The starting design is a 71-residue helical minibinder set against methylmalonyl-CoA epimerase from Corynebacterium.

Target: MSNDVSGIEIPHEYVTCLDHVGIAVPDLDEAIEHYRSVYGWVCHHVEKNEEQGVAEAMIGPKNISEKEGMIQLLAPLSPDSTIGKFLDKKGPGIQQMCLRVNNLDALTEHIKAQGMRVLYPEAKIGTGGARINFVHPKDAGGVLLELTEPKK

Starting design: DRIRELYDIHKEWKDYHGGFSALADYLKFYGFFGGSEEKLKAAMKEFRAYFAADREITFDEFKAIIEKYDQ

Predicted structure:
Amino acid sequence: MSNDVSGIEIPHEYVTCLDHVGIAVPDLDEAIEHYRSVYGWVCHHVEKNEEQGVAEAMIGPKNISEKEGMIQLLAPLSPDSTIGKFLDKKGPGIQQMCLRVNNLDALTEHIKAQGMRVLYPEAKIGTGGARINFVHPKDAGGVLLELTEPKK
Amino acid sequence: DRIRELYDIHKEWKDYHGGFSALADYLKFYGFFGGSEEKLKAAMKEFRAYFAADREITFDEFKAIIEKYDQ
Repeated sequence: MSNDVSGIEIPHEYVTCLDHVGIAVPDLDEAIEHYRSVYGWVCHHVEKNEEQGVAEAMIGPKNISEKEGMIQLLAPLSPDSTIGKFLDKKGPGIQQMCLRVNNLDALTEHIKAQGMRVLYPEAKIGTGGARINFVHPKDAGGVLLELTEPKK
Repeated sequence: DRIRELYDIHKEWKDYHGGFSALADYLKFYGFFGGSEEKLKAAMKEFRAYFAADREITFDEFKAIIEKYDQ
């Protein structure tokens, strides 16, 4: 009989909102235009990440507030990039989800204590100086889960 | 053993966004190559060749690349 219920505090206060959903697409400009022409969404930011071999676009409604989540479009800079391989094996689709958090270190410690896998050994600096990490898809309901702590 | 730990992490994560490049973060974090950025880049170039070819690297091949630069 397993009845070990520890007094572990649940860190429900760490997650503040859904930051974005990342979608792998074959062509960034084509995907941006699709969302604009069909849904009236606009591109708020575009960036290349040569290290990761990816071109990214953050899209959403024109009047989106800073507390609302966006779609992140992810296009490969080359077919042998991680996103290129994702597209080859799985086709276009949701590649990741990102939760916005206010205390990445505390949350990742709690996540590891649950026996879940976190990617980086310490927080990595991402876009805009945000601190990020990832939870493995098998521990996150089948989707790669990003955690982002915005720069204060 | 640290090299086995890194191999297991790399194998588990390499196919997810950020996962391949995280090997560099681990090598830095554990102080491999004496902190040499030049050796780190060279090692990652060799690992990249396996990844780009979609070829599963074996533990022995993985260890050999690390030992080549970790002198």

The binder's first helix lays W13 across the target's R117, V118, L119, F134, V135 and H136. The following loop reaches target Q52, the second helix covers target L119 to P121, and the third meets target T82 and K85.

All structures and binding outcomes here are computed, and none has been measured. Each candidate modifies the template, meaning the best design so far. Substituted residues always belong to the binder, and the partners they touch to the target.

## Candidate 1

W13->Y + G18->F + S21->R changes the broadly packed tryptophan, a loop glycine grazing the target, and a serine hydrogen-bonded to Q52. Here is the prediction: binding is sharply down. No reliable pose emerges. A smaller ring at 13 or crowding in the loop could be responsible.

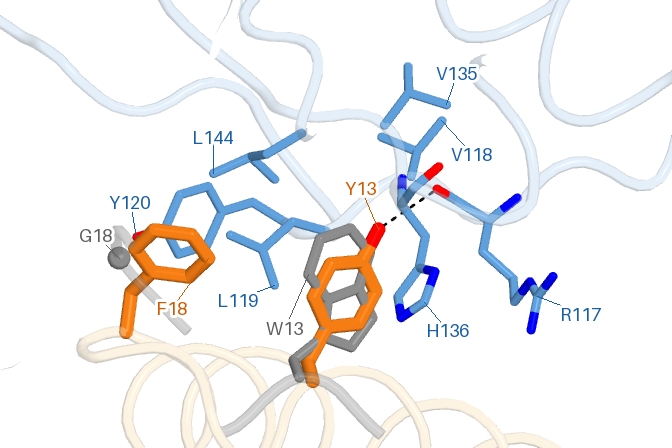
W13->Y and G18->F near target R117, L119 and H136, with old side chains gray, new ones orange and target residues blue. In every panel, a dashed line is a polar contact in that particular model; the text follows the consensus of the predictions, so the two can differ.

## Candidate 2

H17->F + F29->K + D54->N replaces a histidine against Q52, V54 and I83, a phenylalanine against P121 and E122, and an aspartate paired with K85 and K89. The modelled interaction is strengthened, making this the template. F17 adds target F134 to its partners, K29 keeps P121, and N54 hydrogen-bonds to K85. A greasier ring at 17 plausibly suits its largely nonpolar surroundings, though no substitution is isolated.

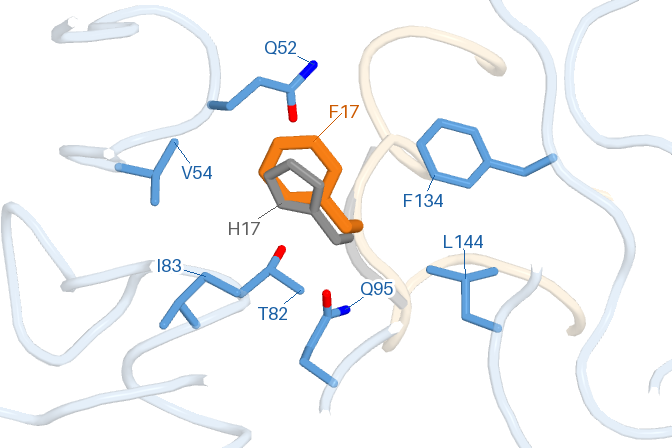
H17->F among target Q52, V54, I83 and F134.

## Candidate 3

In Y16->H + G19->Y + A22->M, the tyrosine rests on H136 and P137, the glycine brushes L119, and the alanine sits against L119 and Y120. The computed outcome, relative to the template, is a loss. H16 shifts to L119, F134 and L144, Y19 finds no lasting partner, and M22 keeps the alanine's contacts. Giving up the tyrosine's seat may cost more than the added bulk returns.

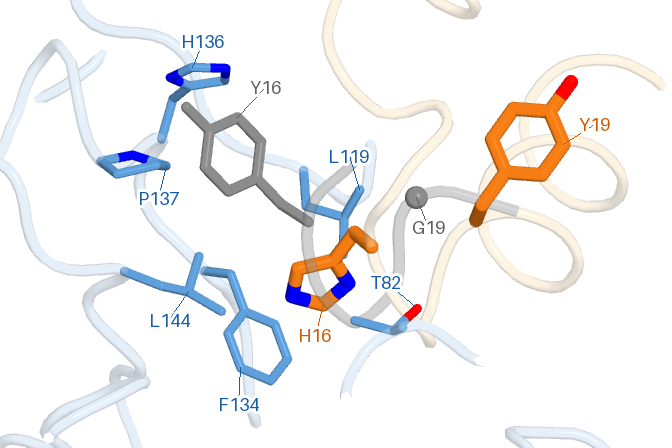
Y16->H and G19->Y near target L119, F134, H136 and P137.

## Candidate 4

Y16->G + R48->G + F51->Y alters that same tyrosine, an arginine skimming target E51, and a phenylalanine on T82 and K85. It appears to impair predicted binding severely. G16 makes only a backbone hydrogen bond to Q95, and Y51 holds K85 but not T82. The glycines remove packing and may loosen the fold.

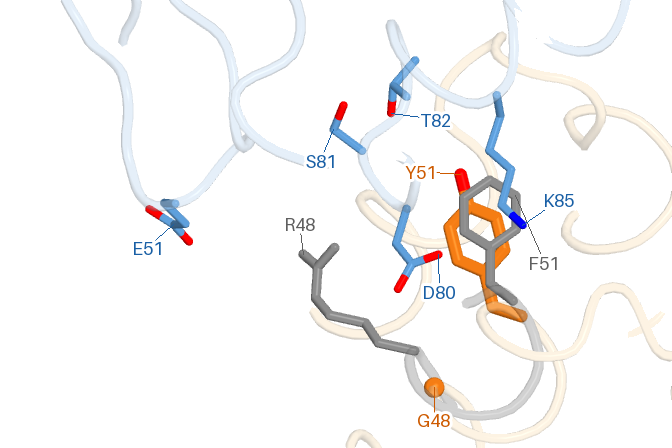
F51->Y and R48->G near target E51, T82 and K85.

## Candidate 5

E12->R + Y26->K + R48->K changes a glutamate that salt-bridges R117 and hydrogen-bonds to H136, a tyrosine on P121, and the peripheral arginine. Predicted affinity turns out far lower, with no dependable pose. Charge repulsion between the new arginine and target R117 is one likely contributor.

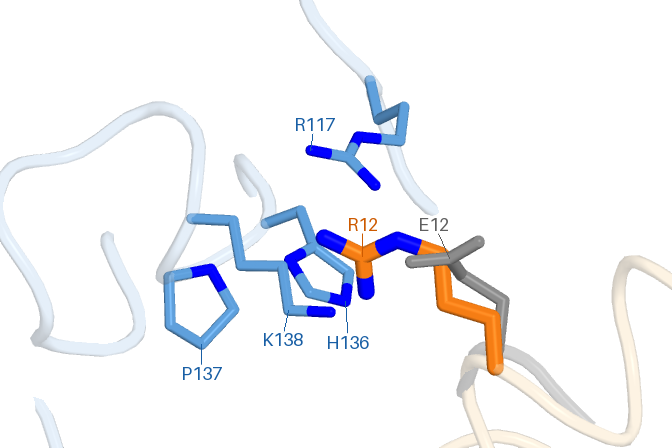
E12->R, laid onto the template's pose, beside target R117 and H136.

## Candidate 6

W13->M + R48->T + A52->Y replaces the tryptophan spanning R117 to L119, V135 and H136, the same arginine, and an alanine touching D80 and K85. The computed call: binding is far down. The complex cannot be placed with confidence. Methionine probably cannot cover what the flat indole does, though the other substitutions may contribute.

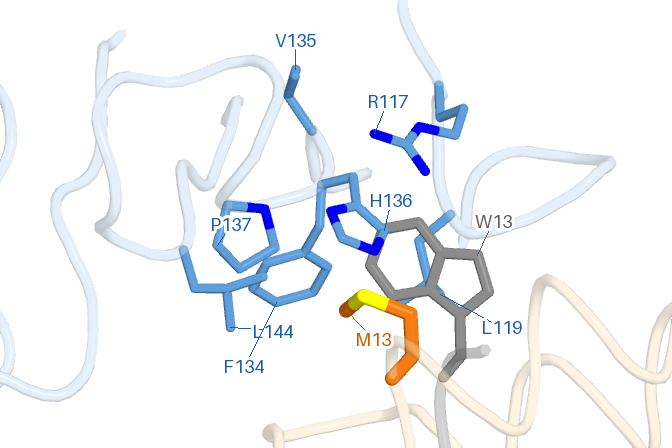
W13->M among target R117, L119, V135 and H136.

## Candidate 7

E12->Q + A22->G neutralizes the partner of R117 and trims the alanine against L119 and Y120. In this variant, the predicted interaction is weakened. Q12 keeps only a backbone hydrogen bond to H136, and G22 hardly reaches its neighbors. Both the missing salt bridge and the missing methyl could matter.

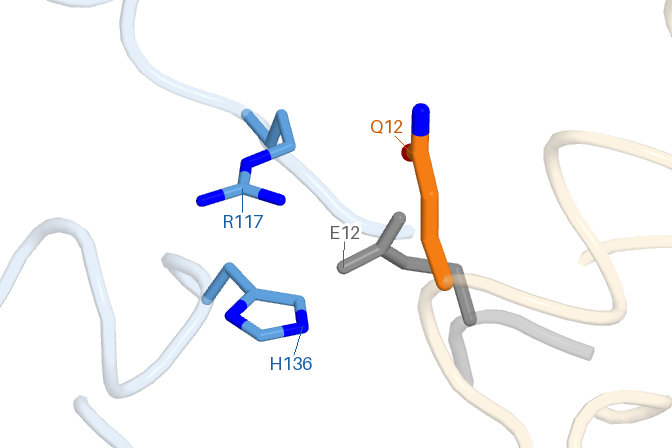
E12->Q beside target R117 and H136.

## Candidate 8

A22->V + D25->Q + N54->D changes that alanine, an aspartate on P121 that pairs with K124, and the asparagine bonded to K85. Against the template, the modelled result is a loss. V22 keeps the alanine's partners, while Q25 moves to Y120 and drops the salt bridge. D54 regains K85 and K89, which apparently does not compensate.

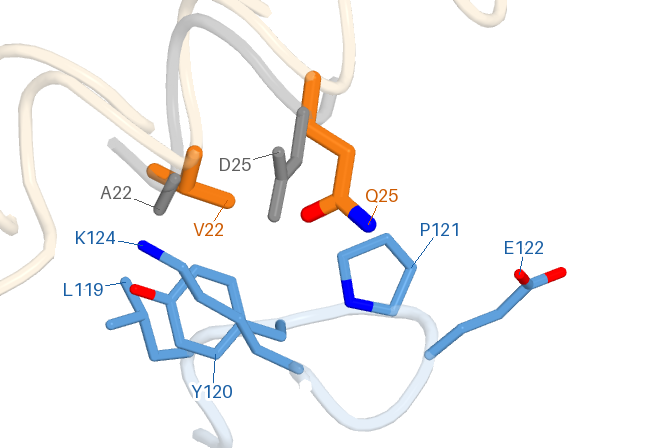
D25->Q and A22->V near target L119, Y120, P121 and K124.

## Candidate 9

S21->P + L27->F replaces a loop serine now hydrogen-bonded to Y120 and a leucine with no regular target contact. The pair appears to improve computed binding and becomes the template. P21 packs against L119, binder F17 shifts toward L119 and L144, and binder G18 gains a backbone hydrogen bond to T82. Proline may stiffen the loop in a useful shape, while any effect of F27 would be indirect.

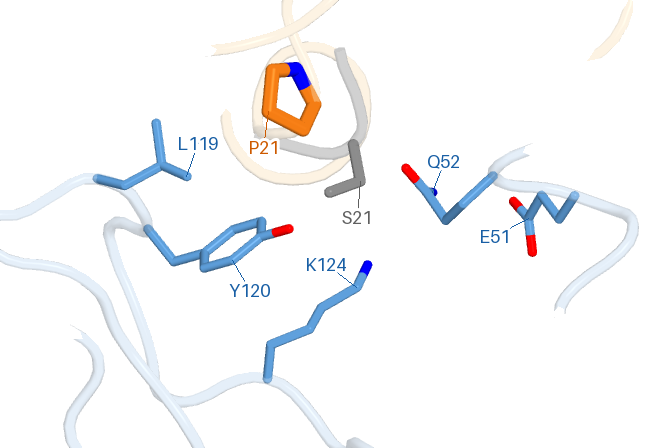
S21->P near target Q52, L119 and Y120.

## Candidate 10

G18->S + Y50->F + R55->K changes a glycine whose backbone bonds to T82 and K85, plus two residues without stable target contacts. Predicted affinity comes out higher, and all three are carried forward in the new template. S18 hydrogen-bonds to the backbone of target E51, while its own backbone bonds to Q52 and T82. F50 and K55 stay out of contact, so the serine is the likeliest contributor.

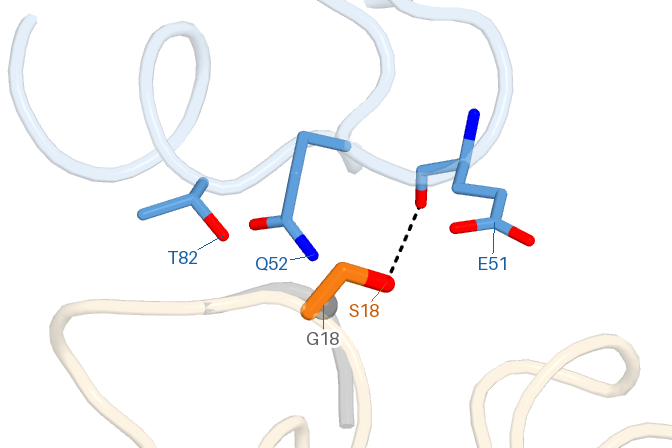
G18->S, with the old binder laid onto the new pose, beside target E51, Q52 and T82.

## Candidate 11

F17->H + A22->G removes the phenyl ring against Q52, L119, F134 and L144, and the methyl against L119 and Y120. Here is the prediction: binding is steeply down. H17 retains L119 and F134 and bonds to T82 through its backbone, but loses Q52 and L144. G22 only grazes Y120. Thinner nonpolar packing is a reasonable explanation.

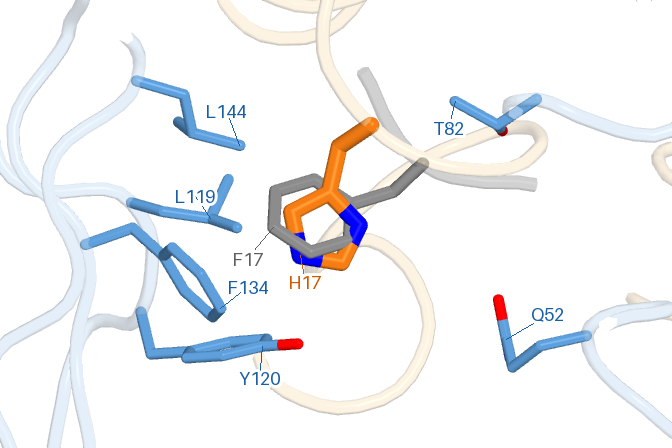
F17->H among target Q52, L119, F134 and L144.

## Candidate 12

S18->G + Y26->Q + A42->K changes the serine linking E51, Q52 and T82, the tyrosine on P121, and an alanine off the interface. The modelled interaction is greatly weakened. G18 keeps only T82, Q26 still touches P121, and K42 has no steady partner. Losing the serine's bonds probably hurts, as may losing the tyrosine's ring.

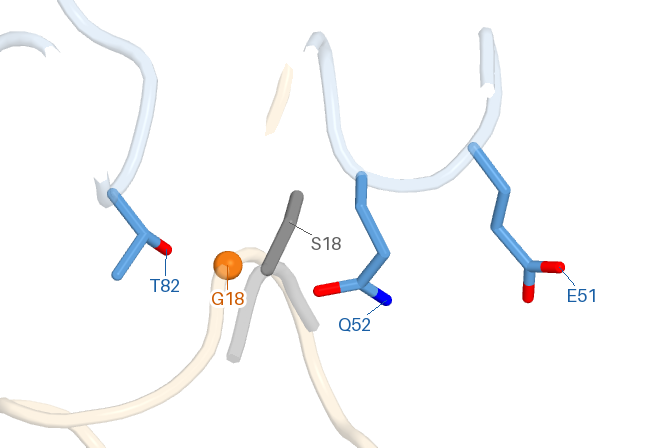
S18->G beside target E51, Q52 and T82.

## Candidate 13

Y16->R + F17->W + D25->G alters the ring on H136 and P137, the ring against F134 and L144, and the partner of K124. Compared with the template, the computed outcome is a heavy loss. No trustworthy pose is found. Tryptophan may be too large at 17, but the other substitutions also remove established contact groups.

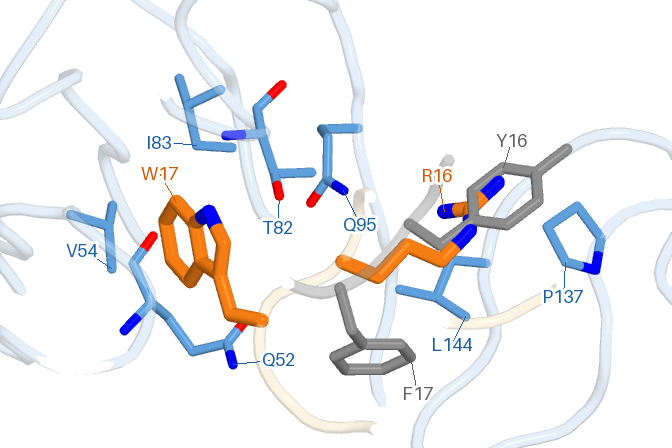
F17->W and Y16->R, laid onto the template's pose, near target Q52, P137 and L144.

## Candidate 14

S18->V + A22->Q + K29->R replaces the serine at E51, Q52 and T82, the alanine on L119 and Y120, and the lysine on P121. It appears to impair modelled binding badly. V18 makes only glancing contact, Q22 keeps the alanine's partners, and R29 moves to Y120 and the E122 backbone. Valine has no hydroxyl, and its branching may disturb the loop.

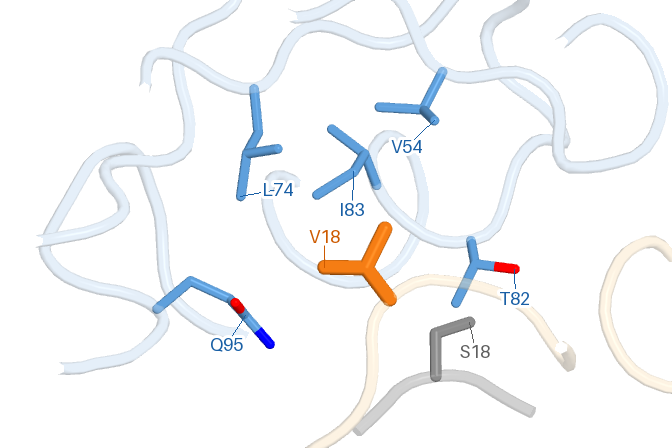
S18->V, with the old binder laid onto the new pose, near target V54, T82 and I83.

## Candidate 15

P21->E + Y26->Q changes the proline on L119 and Y120 and the tyrosine on P121. Expected affinity ends up much lower. E21 hydrogen-bonds to Y120 and Q26 stays on P121, but binder F17 and S18 both lose target Q52. That fits a loop slipping without its proline, although Q26 may share the blame.

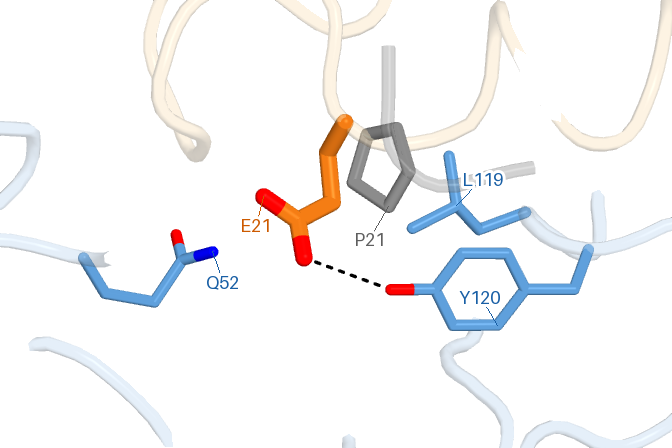
P21->E near target Q52, L119 and Y120.

## Candidate 16

F17->W + P21->V + Y26->V alters the ring against F134 and L144, the proline on L119 and Y120, and the tyrosine on P121. The computed call: binding is far down. With no credible pose, contacts cannot explain the result, though crowding at 17 is again possible.

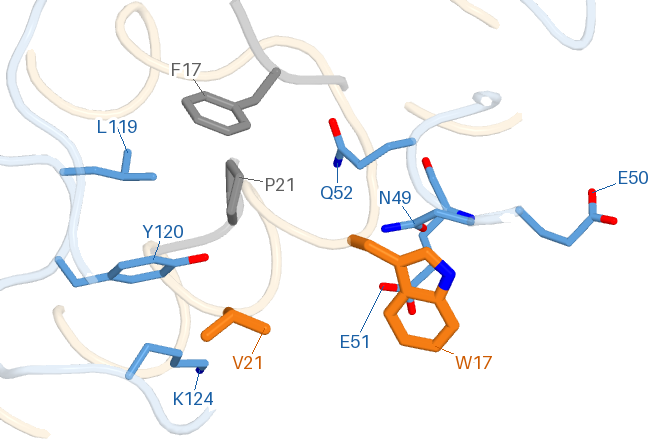
F17->W and P21->V, laid onto the template's pose, near target Q52, L119 and Y120.

## The final design

Candidate 10 is the best overall, with a confidently modelled interface and far better predicted binding than the start. It carries H17->F + G18->S + S21->P + L27->F + F29->K + Y50->F + D54->N + R55->K.

Final design: DRIRELYDIHKEWKDYFSGFPALADYFKKYGFFGGSEEKLKAAMKEFRAFFAANKEITFDEFKAIIEKYDQ

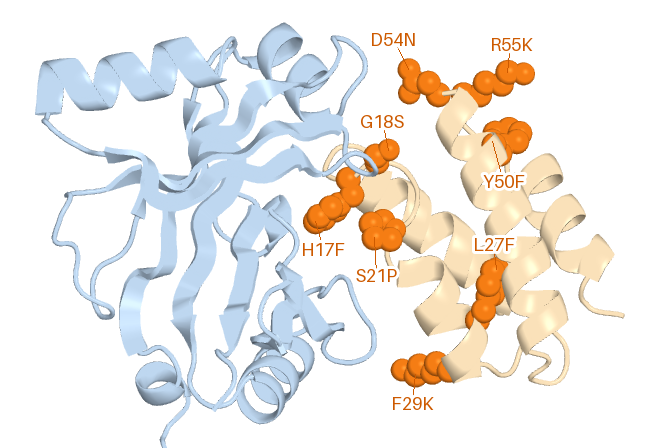
The final complex, with the target pale blue, the binder pale orange and side chains that differ from the start as orange spheres.

## What this target wants

The predictions favor an aromatic center: binder W13 across target R117 to L119 and F134 to H136, binder Y16 on H136 and P137, and binder F17 against L119, F134 and L144. Acidic residues flank it, with binder E12 facing target R117 and binder D25 facing target K124.

In the binder's loop, they favor a small hydroxyl-bearing residue at 18 for target E51, Q52 and T82, and proline at 21 against L119 and Y120. Alanine at 22 and tyrosine at 26 continue the packing toward target P121, which binder K29 also touches. Binder N54 ends up bonded to target D80, and its original salt bridges seem dispensable.

The predictions argue against shrinking the rings at 13, 16 or 26, removing either flanking acid, using histidine or tryptophan at 17, putting nonpolar bulk at 18, or making 22 larger or smaller. Every substitution came with others, so these preferences are inferred from combinations.